# Designing a minibinder for a Streptomyces RrF2 family regulator

The target is an RrF2 family transcriptional regulator from an unclassified Streptomyces.

Target sequence: MRISARTDYAIRAMAELAGDQDRPLKAEDIAGRQDIPVRFLFVVLSDLRQARLVSSVRGPDGGYALTRPPEEITVADVIRAMDGPLVSVRDLKLTGLEYQGAAAPMPDVWRAVRASLRQVLEGTTLADLVRGTLPELVRERAREYNDDVRTYP

Starting binder: GPEPPTEEEKILEAEFFKELEKIIYAEYDTKEEKYEALEELAEKFKDNKELYEFGLEFIEKEIEFYE

Every structure and binding outcome here is a computed prediction, and none has been measured.

## Trial 1

What happens if we mutate the binder's phenylalanine 17 to histidine, alanine 26 to glutamate, glutamate 62 to aspartate and phenylalanine 65 to glutamate? On the target, Phe17 rests against Val38, Arg39 and Phe42, Ala26 grazes Arg58, Glu62 forms a salt bridge with Arg49, and Phe65 lies against Arg49 and Gln50.

Prediction: The set is expected to hurt badly, so the starting design remains the running best. No reliable complex emerges, perhaps because two hydrophobic contact residues turn polar together.

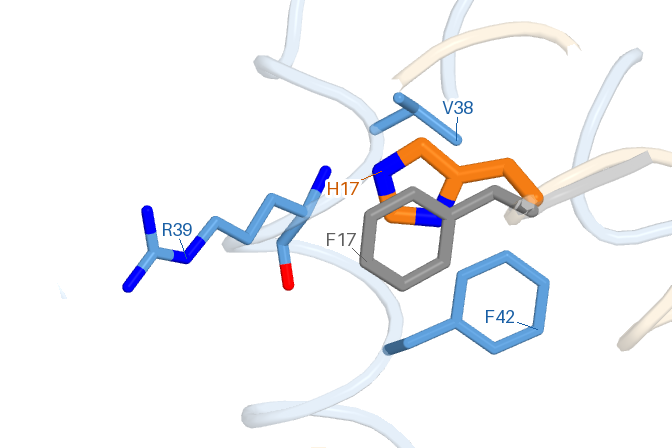
Phenylalanine 17 to histidine, overlaid on the earlier pose near Val38, Arg39 and Phe42, with the old side chain gray, the new one orange and target residues blue. Here and below, any dashes link polar atoms that lie close in one sampled model; the description keeps to bonds found in a majority of the models.

## Trial 2

How about isoleucine 24 to methionine and phenylalanine 65 to tyrosine? Ile24 touches the target's Phe42, and Phe65 its Arg49 and Gln50.

Prediction: The pair outperforms in silico and becomes the running best. Met24 makes only glancing contacts, while Tyr65 keeps the old packing, reaches the target's Arg52 and adds a backbone hydrogen bond there. That wider reach may explain the gain, though neither mutation is tested alone.

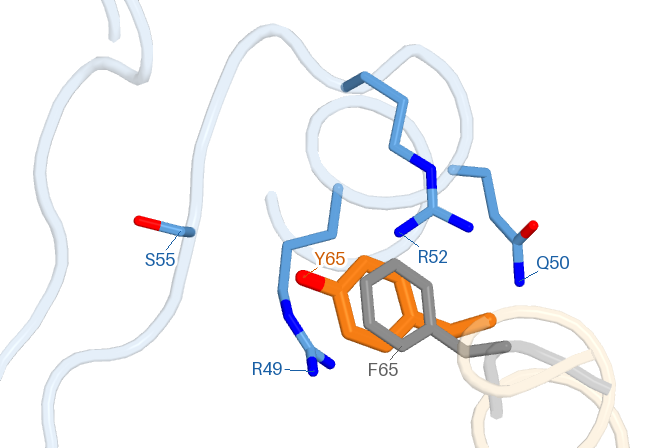
Phenylalanine 65 to tyrosine, with the target's Arg49, Gln50 and Arg52.

## Trial 3

What follows from glutamate 13 to proline, glutamate 27 to aspartate and tyrosine 66 to lysine? Glu13 brushes the target's Arg39, Glu27 leans on its Arg58, and Tyr66 skims its Arg49 and Arg58.

Prediction: The predicted effect is strongly negative, and the mutations are dropped. Pro13 and Asp27 make no lasting contact, and Lys66 takes over the backbone hydrogen bond to the target's Arg52 from Tyr65. Proline may also distort the binder's first helix.

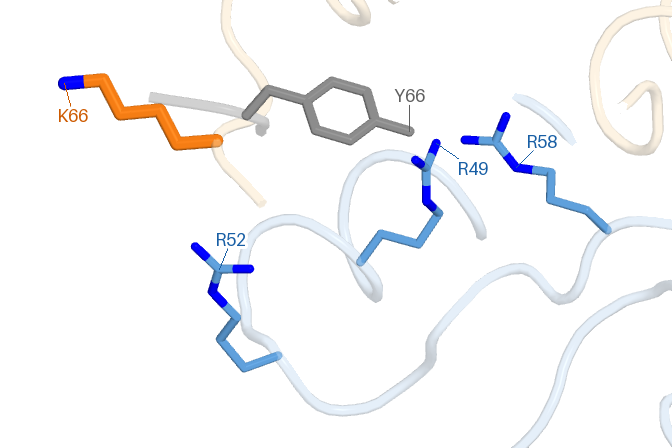
Tyrosine 66 to lysine, with the target's Arg49, Arg52 and Arg58.

## Trial 4

What do phenylalanine 16 to alanine and leucine 20 to phenylalanine do? Phe16 has no regular target contact, whereas Leu20 sits against the target's Phe42.

Prediction: The variant underperforms severely in silico and is discarded. Its placement is uncertain; a ring at 20 might crowd the interface, or Phe16 might support the binder's fold.

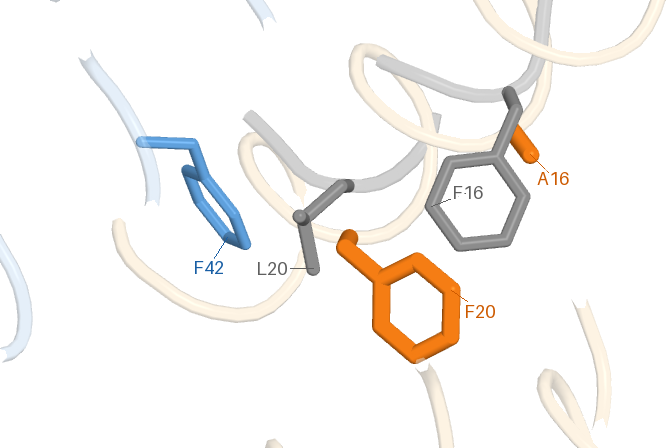
Leucine 20 to phenylalanine and phenylalanine 16 to alanine, with the target's Phe42.

## Trial 5

Where do glutamate 13 to lysine, tyrosine 25 to glutamine, glutamate 27 to lysine and lysine 61 to glycine lead? Glu13 and Glu27 meet the target's Arg39 and Arg58. Tyr25 nestles against the target's Lys26, Gly62, Gly63 and Tyr64 and hydrogen-bonds to the backbone of its Ala27 and Gly59. Lys61 pairs with the target's Asp47 and has a backbone hydrogen bond to its Gln50.

Prediction: These are expected to hurt greatly and are not kept. No dependable pose is found, plausibly because a well-seated ring and a salt bridge disappear while lysines arrive near target arginines.

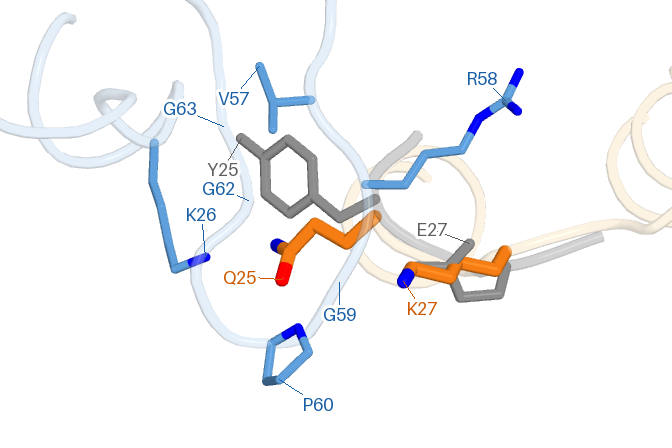
Tyrosine 25 to glutamine and glutamate 27 to lysine, overlaid on the earlier pose near the target's Lys26, Arg58 and Gly59.

## Trial 6

What about glutamate 13 to alanine with phenylalanine 58 to histidine? Glu13 lightly touches the target's Arg39, and Phe58 its Phe42 and Ser46.

Prediction: The predicted effect is sharply negative, leaving the running best unchanged. The binder finds no convincing position, which such faint original contacts do not explain.

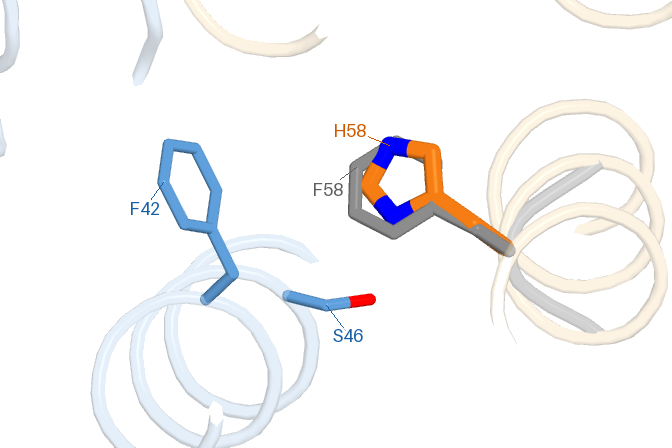
Phenylalanine 58 to histidine, overlaid on the earlier pose near the target's Phe42 and Ser46.

## Trial 7

How do glutamate 13 to tyrosine, tyrosine 25 to aspartate and lysine 61 to leucine fare? Glu13 borders the target's Arg39, Tyr25 lies along its glycine-rich loop, and Lys61 pairs with its Asp47.

Prediction: They underperform by a wide margin in silico and are set aside. The complex is again unresolved. As in trial 5, losing both the ring at 25 and the charge at 61 is a plausible cause.

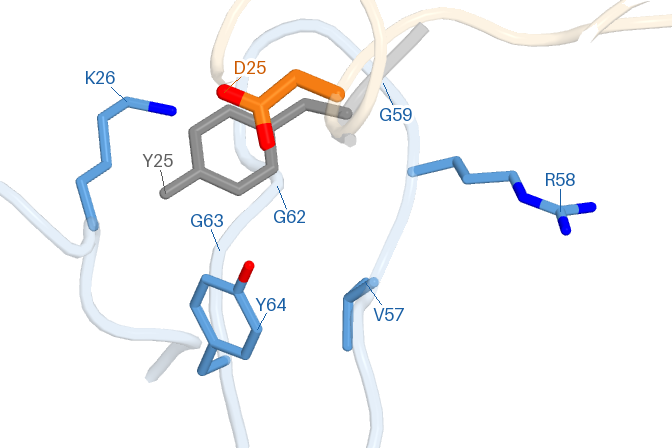
Tyrosine 25 to aspartate, overlaid on the earlier pose near the target's Lys26, Gly59, Gly62 and Tyr64.

## Trial 8

What comes of phenylalanine 17 to lysine, phenylalanine 54 to leucine, glutamate 64 to aspartate and tyrosine 65 to arginine? On the target, Phe17 covers Val38, Arg39 and Phe42, Phe54 meets Arg39 and Val43, Glu64 grazes Gln50, and Tyr65 spans Arg49, Gln50 and Arg52.

Prediction: The combination is expected to hurt heavily and is dropped. No trustworthy pose results, perhaps because positive charges replace rings beside target arginines.

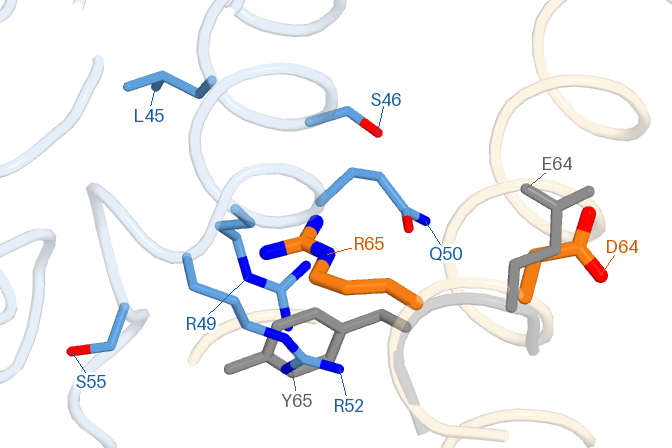
Tyrosine 65 to arginine and glutamate 64 to aspartate, overlaid on the earlier pose near the target's Arg49, Gln50 and Arg52.

## Trial 9

What if we take glutamate 39 to arginine, phenylalanine 58 to tyrosine and lysine 61 to arginine? The binder's Glu39 has no stable target contact, Phe58 skims the target's Phe42 and Ser46, and Lys61 pairs with its Asp47.

Prediction: The predicted effect is positive, and this becomes the running best. Position 39 stays clear of the target, but Tyr58 settles against the target's Phe42 and Ser46. Arg61 keeps the salt bridge and also hydrogen-bonds to that serine, as arginine's branched tip allows. Either improved contact could contribute.

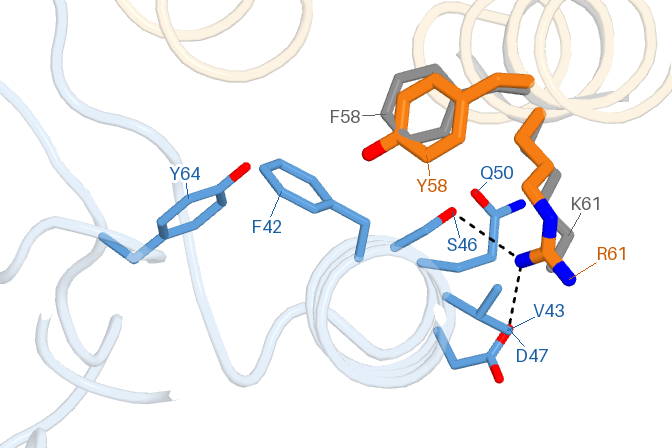
Lysine 61 to arginine and phenylalanine 58 to tyrosine, with the target's Phe42, Ser46 and Asp47.

## Trial 10

What do proline 5 to leucine, lysine 34 to phenylalanine, glutamate 64 to lysine and glutamate 67 to glutamine bring? Pro5 and Glu67 make no lasting target contact, Lys34 sits near the target's similarly charged Arg49, and Glu64 rests on its Gln50.

Prediction: The set is expected to help and joins the running best. Lys64 retains its predecessor's contact, and Phe34 lies against the target's Arg58, which now hydrogen-bonds with the backbone of the binder's Ile23, Met24 and Ala26. Replacing a repulsive charge with a ring may help seat that arginine, although the mutations are not separated.

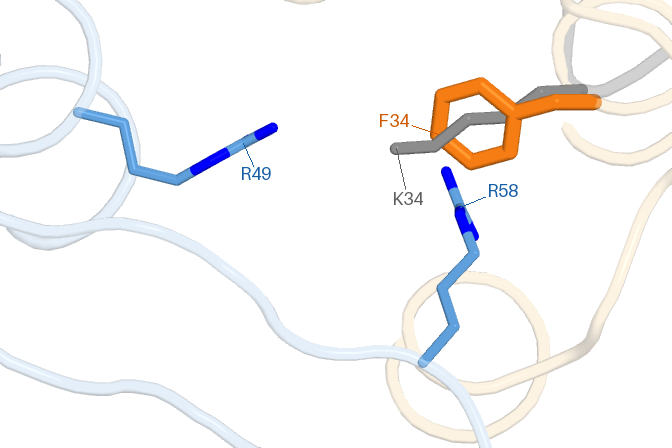
Lysine 34 to phenylalanine, with the target's Arg49 and Arg58.

## Trial 11

What is the effect of tyrosine 28 to arginine and tyrosine 66 to isoleucine? Both tyrosines brush the target's Arg58, and Tyr66 also its Arg49 and Ser56.

Prediction: The pair underperforms drastically in silico and is discarded. Ile66 loses touch, while Arg28 presses against the target's Arg58, which parts from the binder's Ile23, Ala26 and Phe34. Charge repulsion is a likely contributor.

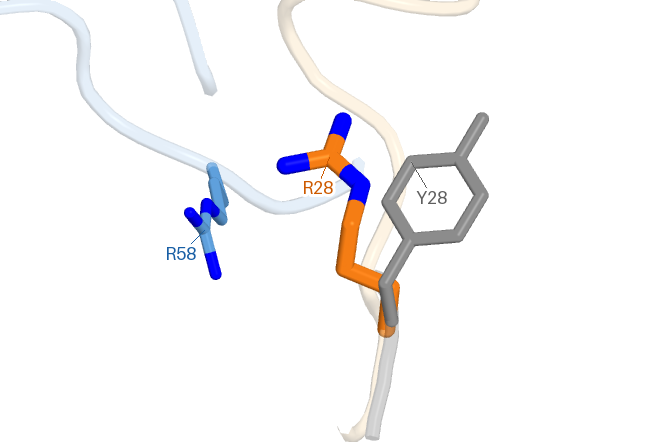
Tyrosine 28 to arginine, with the target's Arg58.

## Trial 12

How about threonine 6 to serine, glutamate 21 to serine, tyrosine 58 to phenylalanine and lysine 64 to arginine? Thr6 has no regular target contact. Glu21 hydrogen-bonds to the backbone of the target's Ala27 and Glu28 and, like Tyr58, touches its Phe42. Lys64 meets the target's Gln50.

Prediction: The predicted effect is negative, so the running best stands. Phe58 keeps its contact and Arg64 loosens. Ser21 hydrogen-bonds to the target's Glu28 but seems too short to reproduce glutamate's hold on the backbone.

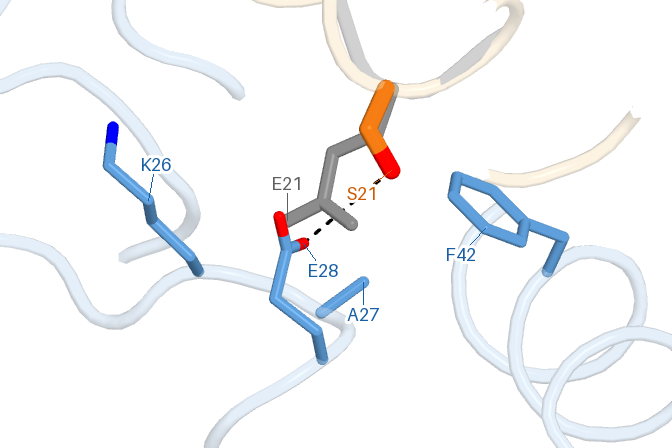
Glutamate 21 to serine, with the target's Ala27, Glu28 and Phe42.

## Trial 13

What happens with phenylalanine 17 to leucine, glutamate 21 to aspartate and methionine 24 to tryptophan? On the target, Phe17 covers Val38, Arg39 and Phe42, Glu21 holds the backbone of Ala27 and Glu28, and Met24 has a backbone hydrogen bond to Arg58.

Prediction: These are expected to hurt substantially and are not adopted. Leu17 keeps the same neighbors, and Trp24 packs broadly but takes over Tyr25's bond to the target's Gly59. Asp21 loses the backbone bonds while staying near the target's acidic Glu28, probably a poor exchange.

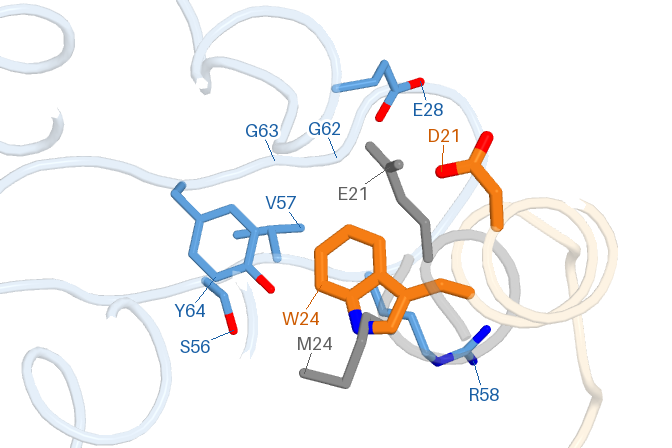
Methionine 24 to tryptophan and glutamate 21 to aspartate, with the target's Glu28, Arg58 and Tyr64.

## Trial 14

What follows from phenylalanine 17 to glutamate and tyrosine 65 to methionine? Phe17 lies on the target's Val38, Arg39 and Phe42; Tyr65 lies on its Arg49, Gln50 and Arg52, hydrogen-bonding to the last.

Prediction: The predicted effect is strongly negative, and both are dropped. Glu17 touches only the target's Arg39, Met65 lets go of its Arg52, and the binder's Glu21 loses its backbone bonds. Neither flexible chain seems to replace a ring.

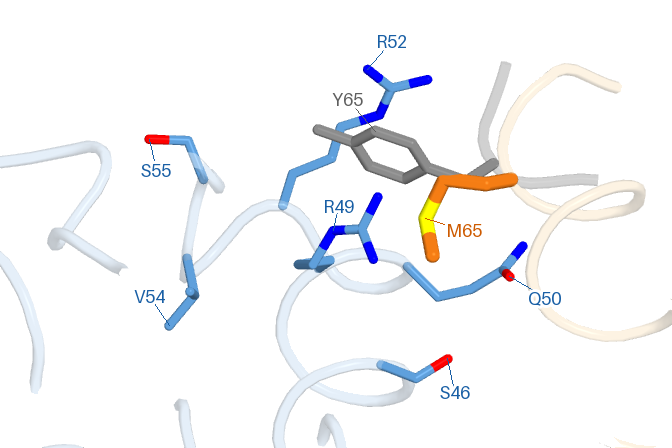
Tyrosine 65 to methionine, with the target's Ser46, Arg49, Gln50 and Arg52.

## Trial 15

How do phenylalanine 17 to tryptophan, leucine 20 to tyrosine, methionine 24 to glutamine and phenylalanine 34 to tryptophan fare? Phe17 and Leu20 share the target's patch around Phe42, while Met24 and Phe34 engage its Arg58.

Prediction: The variant falls far behind, underperforming in silico, and is discarded. The larger rings keep their partners, but the binder's Ile23 and Tyr25 lose backbone bonds, with Gln24 now bonding to the target's Gly59. Extra bulk may shift the fit, though the contacts hardly explain so large a loss.

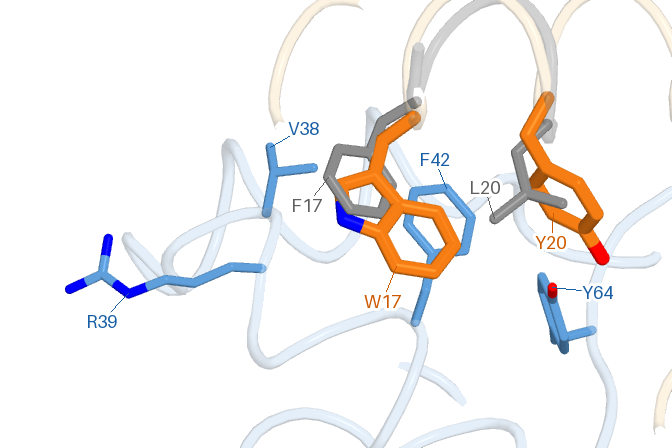
Phenylalanine 17 to tryptophan and leucine 20 to tyrosine, with the target's Val38, Arg39 and Phe42.

## Trial 16

What do glutamate 27 to tyrosine and tyrosine 58 to valine do? Glu27 rests on the target's Gly59, and Tyr58 on its Phe42.

Prediction: The pair is expected to hurt and is not kept. Tyr27 adds contact with the target's Arg58, but the binder's Ile23 loses its bond there. Val58 appears too short to reach the target.

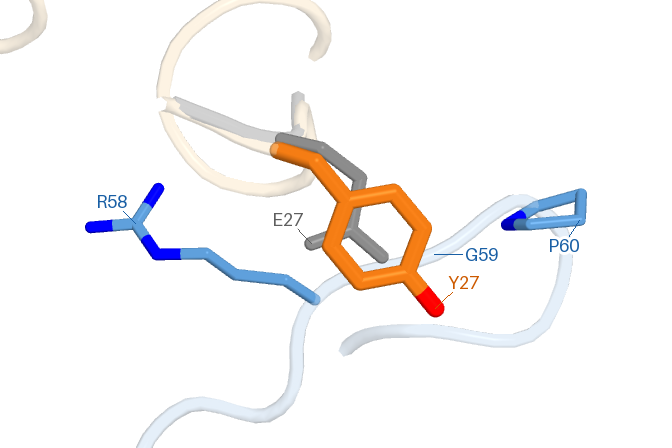
Glutamate 27 to tyrosine, with the target's Arg58, Gly59 and Pro60.

## Trial 17

What comes of glutamate 13 to alanine, phenylalanine 17 to tyrosine and tyrosine 65 to glutamate? On the target, Glu13 grazes Arg39, Phe17 covers Val38, Arg39 and Phe42, and Tyr65 spans Arg49, Gln50 and Arg52.

Prediction: The set underperforms severely in silico, and the running best holds. No credible pose appears. Glutamate at 65 accompanies the same result in trial 1, suggesting that an opposite charge cannot replace ring packing here.

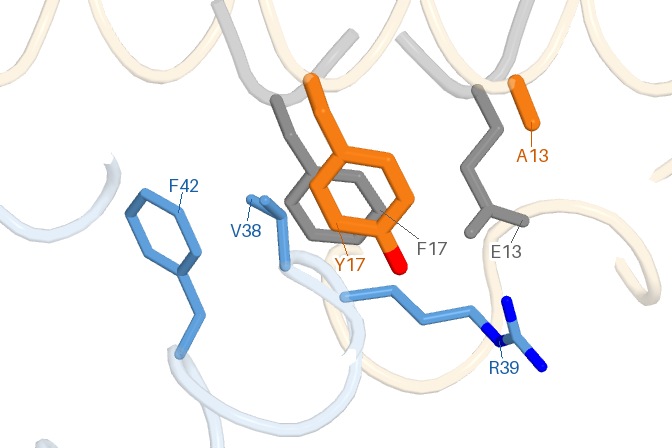
Phenylalanine 17 to tyrosine and glutamate 13 to alanine, overlaid on the earlier pose near the target's Val38, Arg39 and Phe42.

## What the target wants from a binder

The overall best design carries the mutations of trials 2, 9 and 10. It is predicted to bind far better than the start, with a confidently modelled interface.

Final binder: GPEPLTEEEKILEAEFFKELEKIMYAEYDTKEEFYEALRELAEKFKDNKELYEFGLEYIEREIKYYQ

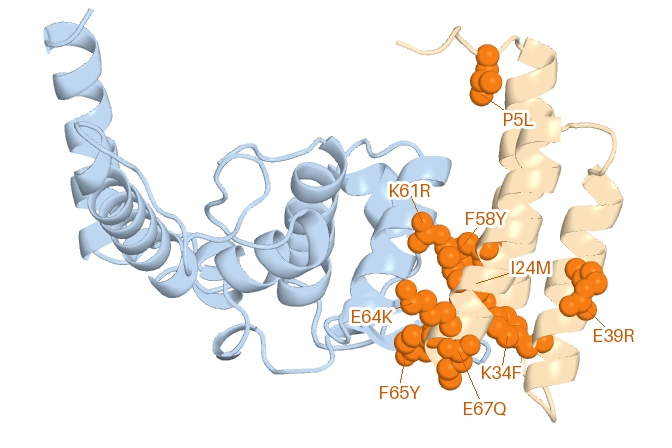
The final complex, with the target pale blue, the binder pale orange and side chains that differ from the start as orange spheres.

The predictions favor hydrophobic cover for the target's Val38, Arg39, Phe42 and Val43, supplied by the binder's Phe17, Leu20, Phe54 and Tyr58. They favor the long reach of Glu21 to the backbone of the target's Ala27 and Glu28, and the ring of Tyr25 against its glycine-rich loop. The target's Arg58 is best accommodated by Phe34 and the binder's backbone at 23, 24 and 26. On the binder's third helix, Arg61 and Glu62 complement the target's Asp47 and Arg49, while Tyr65 reaches its Arg52.

The predictions disfavor positive charge beside the target's Arg58, shorter side chains at binder positions 21 and 58, extra bulk at 20, and replacing Phe17, Tyr25 or Tyr65. Every variant that changes Glu13 also fares badly, despite its light contact. Because mutations always arrive in groups, these preferences remain inferences.